# Editing a nanobody against staphylococcal RecO

An arginine stands beside a tryptophan on a loop of RecO, a DNA recombination and repair protein from Staphylococcaceae. The starting nanobody meets this loop and the neighbouring strands mainly through CDR2 and CDR3. Structures and binding changes throughout are a computational model's predictions, not laboratory observations.

Target sequence: MRQKGIIIKAVDYGESDKIITILNEHGAKVPLMARRAKKVKTGLQAQTQLFVYGLFIYNKWRGMGTLNSVDVISQHYKLQMDLYVRQLCVSGS

Starting nanobody: QVQLVESGGGSVQAGGSLRLSCAASGQTSSIQVFGWFRQAPGKEREGVAALMKIDDYTYYADSVKGRFTVSLDNAKNTVYLQMNSLKPEDTALYYCAAVDYVPFDLLDPREYAYWGQGTQVTVSA

Co-folded model of the target and the binder:
Amino acid sequence: MRQKGIIIKAVDYGESDKIITILNEHGAKVPLMARRAKKVKTGLQAQTQLFVYGLFIYNKWRGMGTLNSVDVISQHYKLQMDLYVRQLCVSGS
Amino acid sequence: QVQLVESGGGSVQAGGSLRLSCAASGQTSSIQVFGWFRQAPGKEREGVAALMKIDDYTYYADSVKGRFTVSLDNAKNTVYLQMNSLKPEDTALYYCAAVDYVPFDLLDPREYAYWGQGTQVTVSA
Repeated sequence: MRQKGIIIKAVDYGESDKIITILNEHGAKVPLMARRAKKVKTGLQAQTQLFVYGLFIYNKWRGMGTLNSVDVISQHYKLQMDLYVRQLCVSGS
Repeated sequence: QVQLVESGGGSVQAGGSLRLSCAASGQTSSIQVFGWFRQAPGKEREGVAALMKIDDYTYYADSVKGRFTVSLDNAKNTVYLQMNSLKPEDTALYYCAAVDYVPFDLLDPREYAYWGQGTQVTVSA
């Protein structure tokens, strides 16, 4: 399964795993298990950080999906969103 | 290391409601997922619902989705299964189960390490 989204929540799970939540294109929250995301050899440490924007590739059966990989589009999406919000506030609308 | 005791089973007419309880004791801090399973006579044990403690994530079998709700009272270490709009096909022996990791298949009984003795639910037409 594949969904484009932004990580809006990331929590540690045990010693090596993370549970991330992505906000997808449809505004739905999708929780994913990122196994061994804290291990360097998986290549997932940077890709499972808060506000990473990209294509999330995962397997799902009867439960929470398990993350396979992330095709990252932007690691700085939080900064872009912060600037966008600030532009709205400055405009006074 | 973990003991599970179900209660709340009984007989009810179709359309009725029951709430099952599962009291957990022992080394309960290690538990990461609770599951509810059921077994009707002559059938294999099947997954009904699961609850993951850390994120309060819940998952339901399609046959019970919208009718059953699983919940956890952390203070009492007690898991509940609220069963509404009961049907005769819900008649089974209901089991509480627990495991100390998050399975890929939350409804697979083979993933669960700790089991209760079961409580009978009978739904008459």

Residues are numbered sequentially along each chain, without an antibody numbering scheme. Each mutant is made from, and compared with, the best design so far, called the incumbent. Every edit is in the nanobody, and RecO residues are identified as the target's.

## 1. D55I, D100N and F104P

In CDR2, Asp55 forms a salt bridge with target Lys9. In CDR3, Asp100 has no steady partner, while Phe104 lies against target Asn59, Lys60, Trp61 and Thr66.

Predicted affinity rises sharply, and this mutant becomes the incumbent, carrying all three edits forward. Ile55 makes a backbone hydrogen bond to target Lys9 and rests against Lys9, Val11 and Ile19. Pro104 touches only target Trp61, Asn100 stays uninvolved, and nanobody Val102 gains target Ile19 and Met64. Covering greasy strand residues may be worth more than the salt bridge, and proline may stiffen CDR3, but the effects cannot be separated.

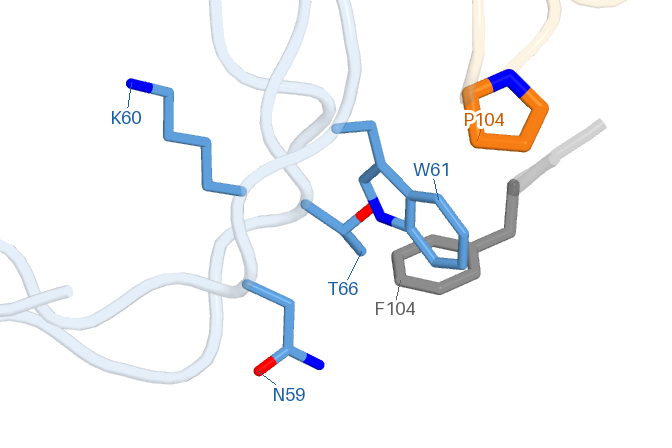
F104P beside target Asn59, Lys60, Trp61 and Thr66, with the old side chain gray, the new one orange and target residues blue. Each close-up shows one of several predicted models, with close polar atoms joined by dashes; the description keeps to bonds found in a majority of the models.

## 2. I54M, I55V and P103K

Ile54 touches target Val11, Ile55 covers target Lys9, Val11 and Ile19, and Pro103 grazes target Met64.

Computed binding goes down. Met54 adds target Tyr13, and Lys103 remains peripheral. Val55 keeps the backbone bond, but its packing shrinks to target Ile19, suggesting that valine is too short for this patch.

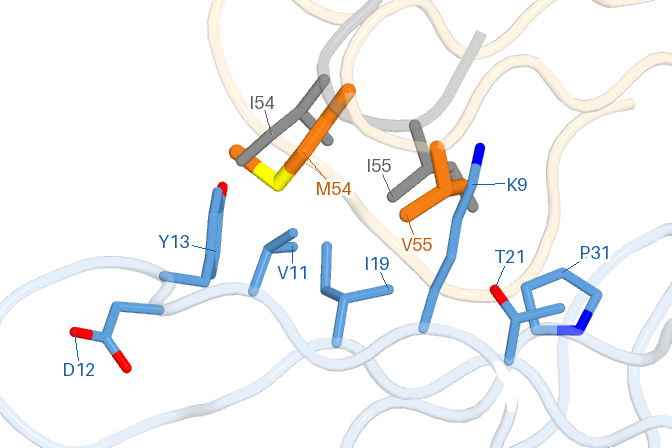
I55V and I54M near target Lys9, Val11, Tyr13 and Ile19.

## 3. D105W and D108Y

Both aspartates belong to CDR3. Asp105 lies against target Arg62 and forms a salt bridge with it, whereas Asp108 only brushes that arginine.

The pair is predicted to destabilize the complex severely, and no reliable pose emerges. Replacing two acids near an arginine with bulky aromatics plausibly costs both charge pairing and fit.

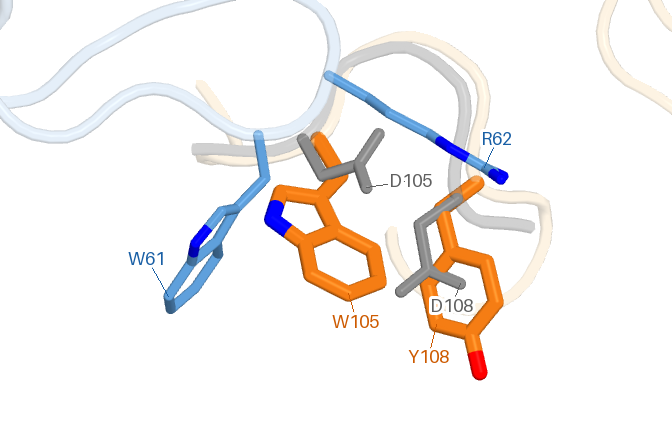
D105W and D108Y beside target Trp61 and Arg62.

## 4. L107W and D108N

Leu107 rests on target Arg62 and makes a backbone hydrogen bond to it, while Asp108 scarcely reaches it.

Predicted affinity falls. Trp107 still touches the arginine, without the bond, and Asn108 stays marginal. Nanobody Ile55 loses target Val11, and nanobody Tyr57 exchanges target Gly63 for Lys29, so the larger ring may displace CDR2.

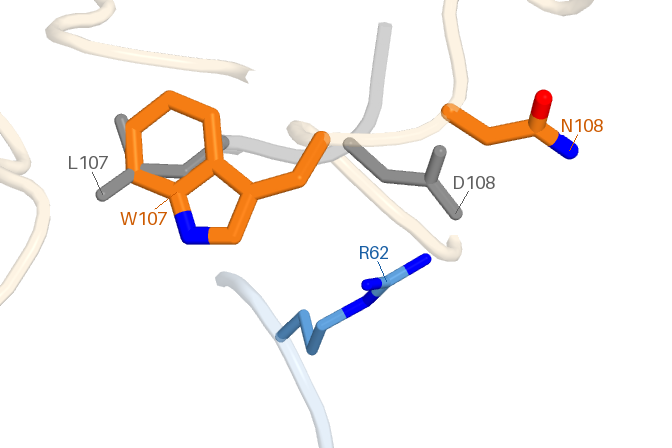
L107W and D108N next to target Arg62.

## 5. V102L and D105Y

Val102 sits among target Tyr13, Ile19, Met33 and Met64, with a backbone hydrogen bond to Tyr13. Asp105 pairs with target Arg62.

Computed binding drops steeply, and the model cannot place the nanobody with confidence. Leucine may crowd the hydrophobic cluster, although losing the salt bridge could be explanation enough.

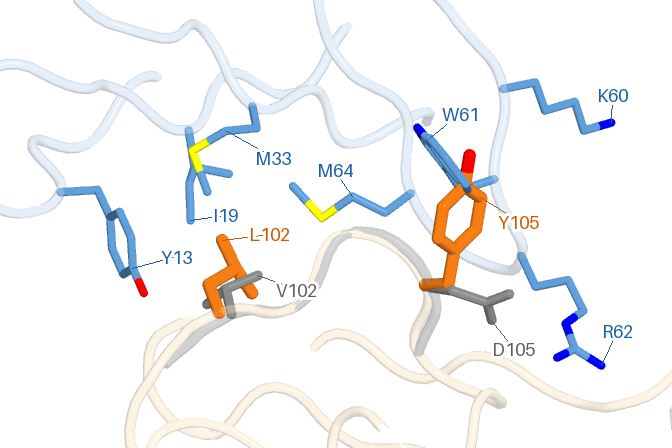
V102L and D105Y, laid onto the incumbent's pose, with target Tyr13, Ile19, Met33, Arg62 and Met64.

## 6. Y57R, L106V and L107Y

Tyr57 of CDR2 covers target Pro31 and Gly63 and hydrogen-bonds to the glycine's backbone. Leu106 also touches that glycine, and both leucines make backbone bonds to target Arg62.

These edits are predicted to be very harmful, leaving the pose uncertain. Arginine may be a poor substitute for a flat ring on this lysine- and arginine-rich face, but any of the three could be responsible.

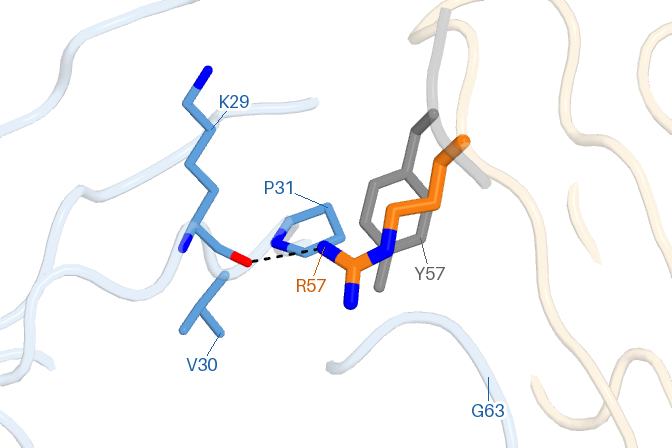
Y57R near target Lys29, Pro31 and Gly63.

## 7. I55N, P104F and R110N

Ile55 lies on target Lys9, Val11 and Ile19, and Pro104 on target Trp61. Arg110 has no lasting contact.

The mutant is predicted to destabilize the complex. Phe104 recovers its original contacts and Asn110 makes none, but Asn55 only skims the surface, and nanobody Val102 loses target Ile19 and Met64. A polar amide probably suits the greasy patch poorly, and the broader reach at 104 does not rescue the mutant.

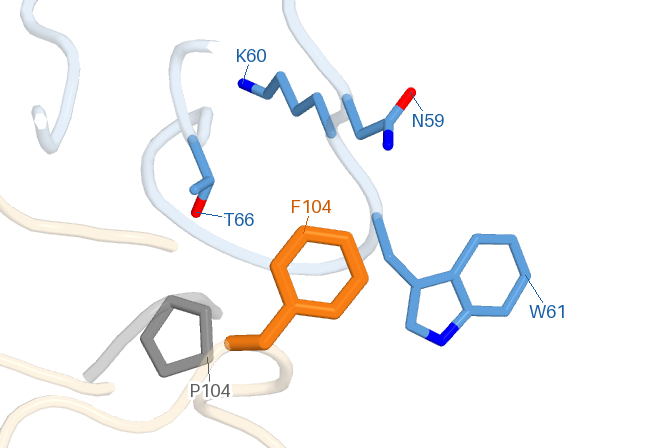
P104F beside target Asn59, Lys60, Trp61 and Thr66.

## 8. Y59F and D105N

Tyr59 of CDR2 leans on target Arg62 and Gly63, and Asp105 pairs with the same arginine.

Predicted affinity falls heavily, with no dependable pose. One edit removes only a hydroxyl, while the other keeps aspartate's shape but removes its charge. Since Tyr59 makes no hydrogen bond to the target, the lost charge is the likelier cause.

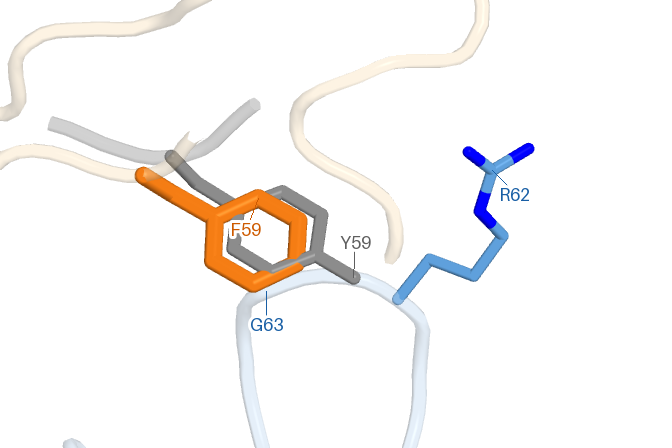
Y59F beside target Arg62 and Gly63.

## 9. I54V, I55F and Y59F

The two isoleucines share target Val11, with Ile55 also engaging target Lys9 and Ile19. Tyr59 rests on target Arg62 and Gly63.

Computed binding declines. Val54 loses target Val11, while Phe55 gives up target Lys9 and reaches Met64, perhaps displacing nanobody Val102, which loses its backbone bond and part of its packing. Phe59 keeps the tyrosine's contacts, strengthening the case against D105N in mutant 8.

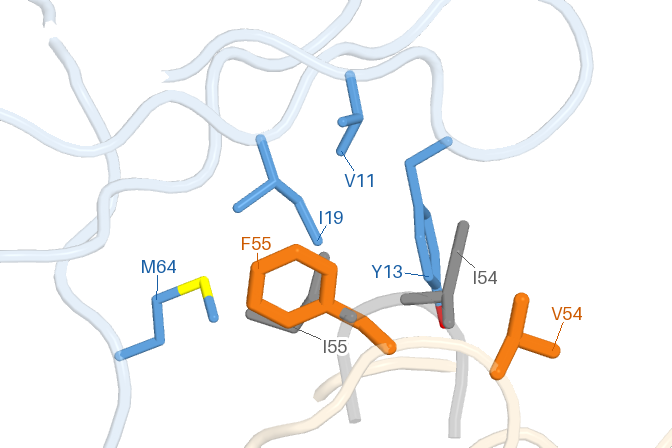
I55F and I54V near target Val11, Tyr13, Ile19 and Met64, with the incumbent laid onto the new pose.

## 10. Y59D and Y101T

Tyr59 spans target Arg62 and Gly63, whereas Tyr101 in CDR3 only grazes target Tyr13.

A large fall in affinity is predicted. Thr101 remains marginal, but Asp59 leaves the arginine and hardly meets the glycine, and nanobody Tyr57 also loses target Gly63. The ring at 59 probably supports this part of the interface in a way that a short acid cannot, even near a positive charge.

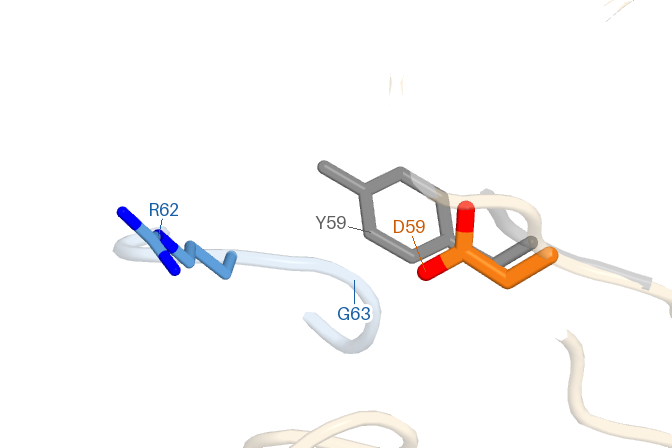
Y59D beside target Arg62 and Gly63.

## 11. D105S and L107E

Both positions engage target Arg62, Asp105 through its salt bridge and Leu107 through packing and a backbone bond.

Computed binding goes far down, and no convincing pose is found. An acid at 107 apparently cannot stand in for one at 105, though losing the leucine may also contribute.

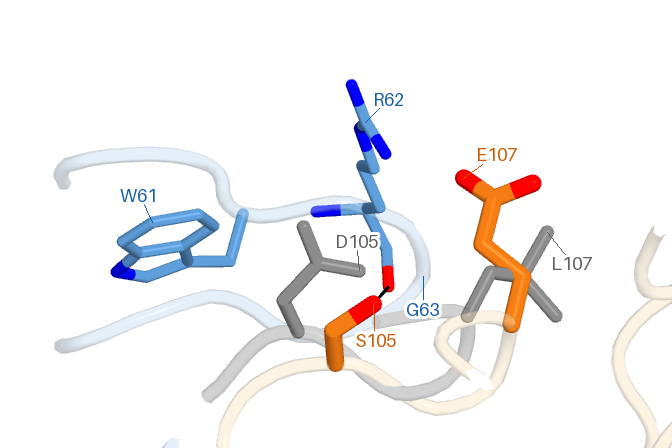
D105S and L107E near target Trp61, Arg62 and Gly63.

## 12. F34L and Y57F

Phe34 in CDR1 makes no steady target contact. Tyr57 covers target Pro31 and Gly63, with a hydrogen bond to the glycine's backbone.

The pair is predicted to be harmless, with binding essentially unchanged, and the incumbent stays. Leu34 remains outside the interface, and Phe57 keeps the packing without the bond. The ring therefore seems to matter more than its hydroxyl.

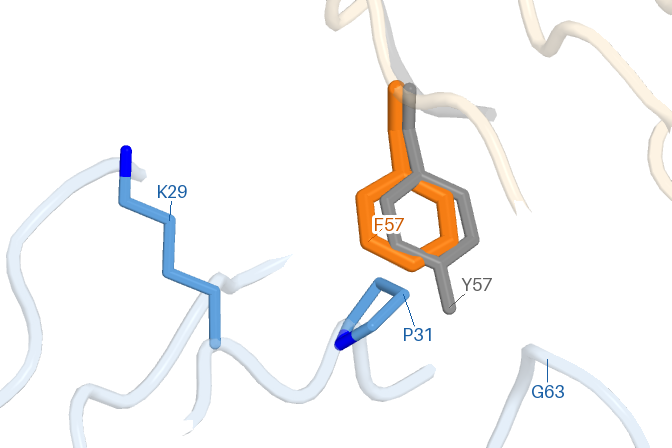
Y57F near target Lys29, Pro31 and Gly63.

## 13. I54L, Y59R and L107V

Ile54 touches target Val11. Tyr59 and Leu107 both lie against target Arg62, with the tyrosine also meeting Gly63.

Predicted affinity plunges, and the binding mode is unresolved. Arg59 would put a positive charge beside the target's arginine, a plausible source of repulsion, although the two aliphatic edits may share the blame.

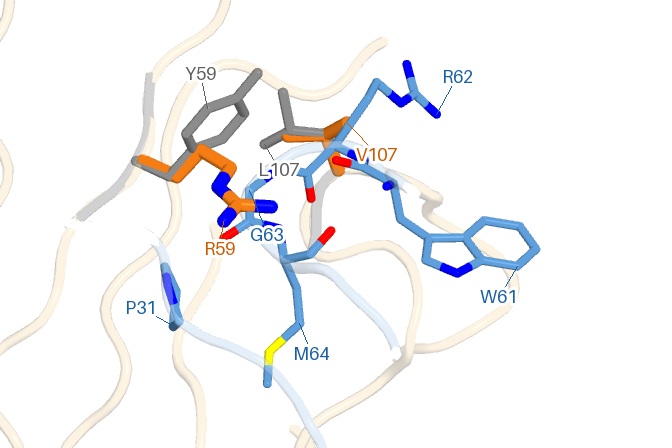
Y59R and L107V, laid onto the incumbent's pose, near target Trp61, Arg62 and Gly63.

## 14. I55V, P103L and P104F

Ile55 covers target Lys9, Val11 and Ile19. Pro103 brushes target Met64, and Pro104 touches target Trp61.

The combination is predicted to destabilize the complex greatly. Val55 retains only target Ile19. Leu103 and Phe104 both turn to target Arg35, and nanobody Val102 loses target Tyr13, Ile19 and Met33. Removing both prolines may let CDR3 rearrange at the expense of its hydrophobic contacts.

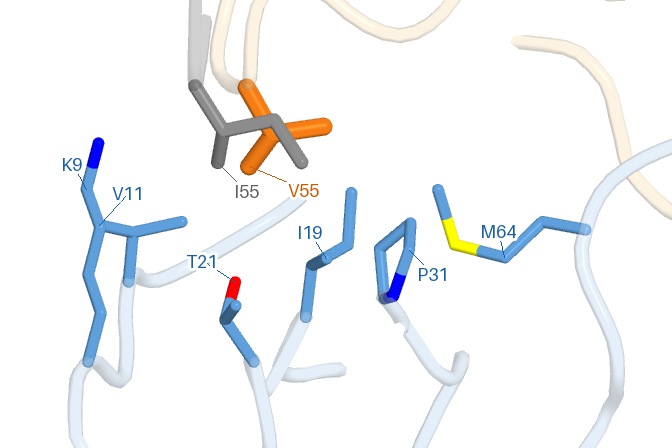
I55V near target Lys9, Val11 and Ile19.

## 15. Y57M, D105G and D108S

Tyr57 lies over target Pro31 and Gly63. Asp105 pairs with target Arg62, which Asp108 only skims.

The model predicts a steep loss of binding and offers no trustworthy pose. The missing salt bridge is again suspect, while glycine could loosen the loop and methionine lacks a flat ring.

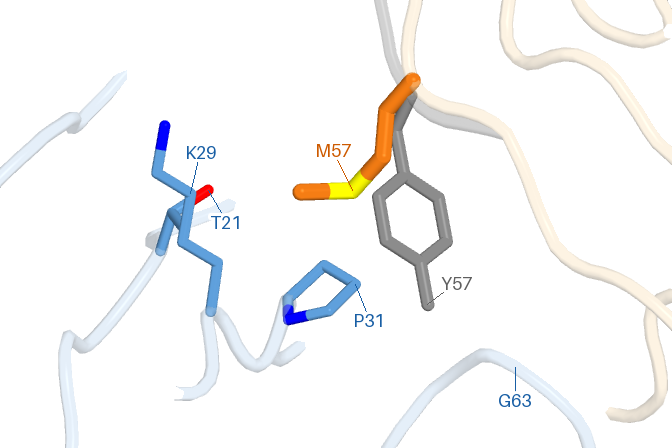
Y57M, laid onto the incumbent's pose, near target Lys29, Pro31 and Gly63.

## 16. I55V, Y101W and L106F

Ile55 engages target Lys9, Val11 and Ile19, and Tyr101 grazes target Tyr13. Leu106 touches target Gly63 and bonds backbone to backbone with Arg62.

Together the edits are predicted to be harmful. Trp101 stays marginal and Phe106 preserves the leucine's contacts. Val55 again holds only target Ile19, and nanobody Val102 loses target Ile19 and Met64, making the shorter side chain at 55 the leading suspect.

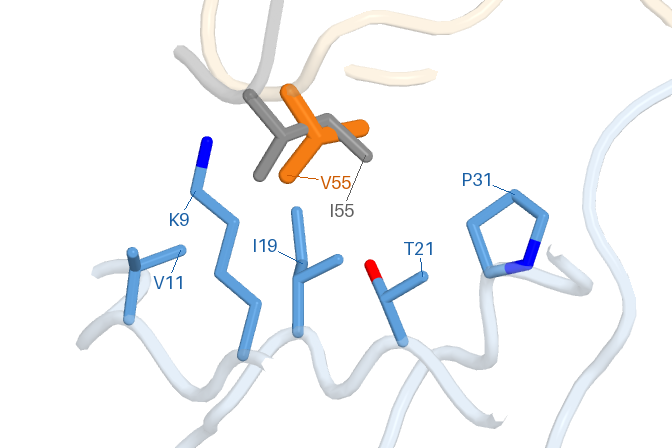
I55V among target Lys9, Val11, Ile19 and Thr21.

## 17. I55M, Y59D and L106V

Ile55 occupies the patch around target Val11, while Tyr59 and Leu106 both meet target Arg62 and Gly63.

Computed binding drops sharply, and the nanobody has no well-defined placement. Y59D also appears in mutant 10, so the lost ring may be the common cause. Little can be concluded about the other two edits.

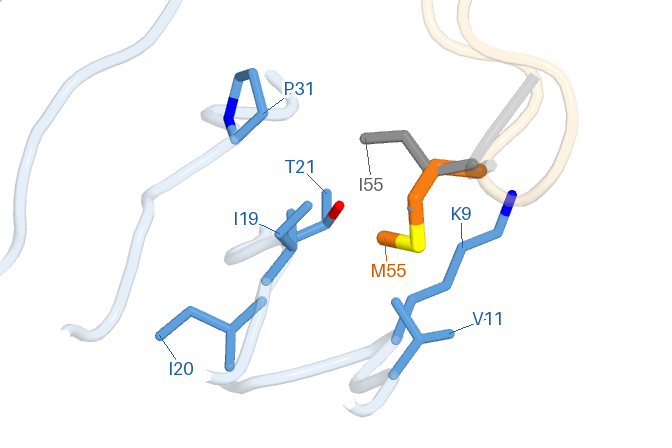
I55M near target Lys9, Val11 and Ile19.

## 18. V102E, P103Y and D105F

Val102 nestles among target Tyr13, Ile19, Met33 and Met64. Pro103 brushes that last methionine, and Asp105 pairs with target Arg62.

Predicted affinity falls drastically, without a credible pose. The mutant puts a charge into a hydrophobic cluster and removes one from a salt bridge, and either could be costly.

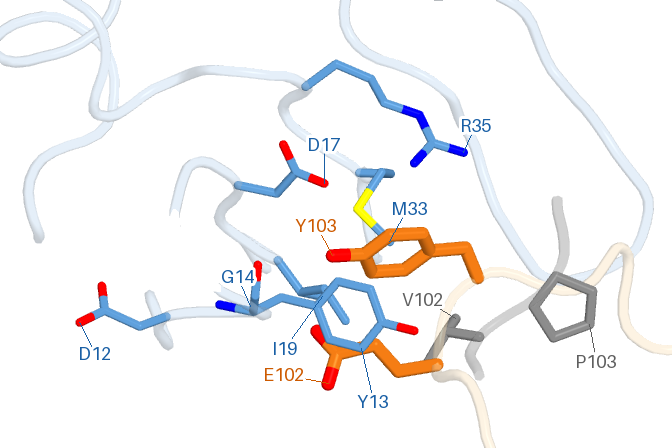
V102E and P103Y, laid onto the incumbent's pose, near target Tyr13, Ile19, Met33 and Arg35.

## 19. M52L and P103R

Met52 in CDR2 rests against target Met64, which Pro103 only grazes.

The edits are predicted to stabilize the complex, and both pass into a new incumbent. Leu52 keeps the methionine contact, and Arg103 stays peripheral. Nanobody Pro104 gains target Thr66 and a backbone bond with target Met64, while nanobody Leu107 loses its bond to target Arg62. The same Pro104 gains appear in the less successful mutant 2, so contacts alone do not explain the result, and neither edit can take sole credit.

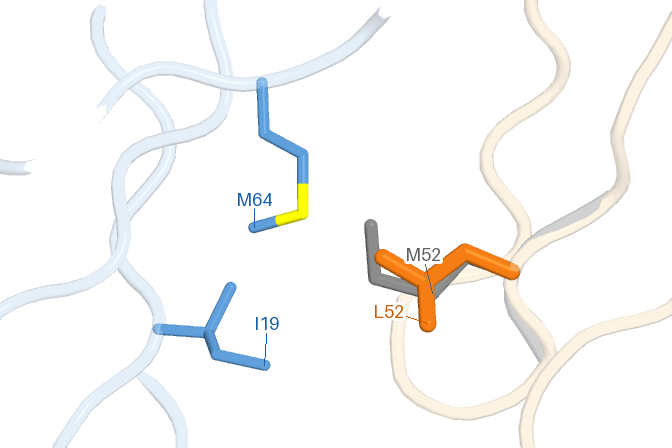
M52L beside target Ile19 and Met64.

## The best design and what RecO favors

Mutant 19 is the best overall, carrying M52L, D55I, D100N, P103R and F104P. Its modelled interface is confident, and its predicted affinity is far above that of the starting nanobody.

Final nanobody: QVQLVESGGGSVQAGGSLRLSCAASGQTSSIQVFGWFRQAPGKEREGVAALLKIIDYTYYADSVKGRFTVSLDNAKNTVYLQMNSLKPEDTALYYCAAVNYVRPDLLDPREYAYWGQGTQVTVSA

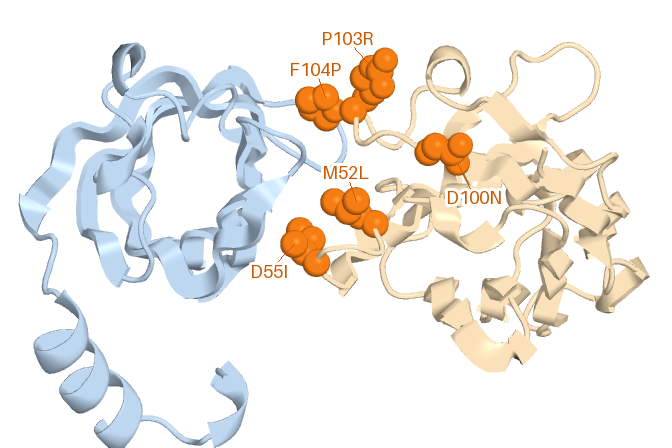
The final complex, with RecO pale blue, the nanobody pale orange and side chains that differ from the start as orange spheres.

On the target's strands, the predictions favor medium-sized, branched hydrophobic side chains: Ile55 over target Lys9, Val11 and Ile19, with Ile54 alongside, and Val102 among target Tyr13, Ile19, Met33 and Met64. Mutants with smaller, polar or aromatic residues at 55 all have lower computed binding.

Along the target's loop, they favor Asp105 opposite Arg62. Every mutant lacking that aspartate loses its predicted pose, although none changes it alone. Aromatic rings at 57 and 59 cover target Pro31, Arg62 and Gly63, and the hydroxyl at 57 appears dispensable. Pro104 meets target Trp61 and Thr66, while leucines at 52, 106 and 107 line the stretch from target Arg62 to Met64.

Because edits come in groups, these preferences remain inferences. The predictions argue most strongly against removing the acid at 105, exchanging the rings at 57 or 59 for charged side chains, and replacing both CDR3 prolines at 103 and 104 with bulky residues.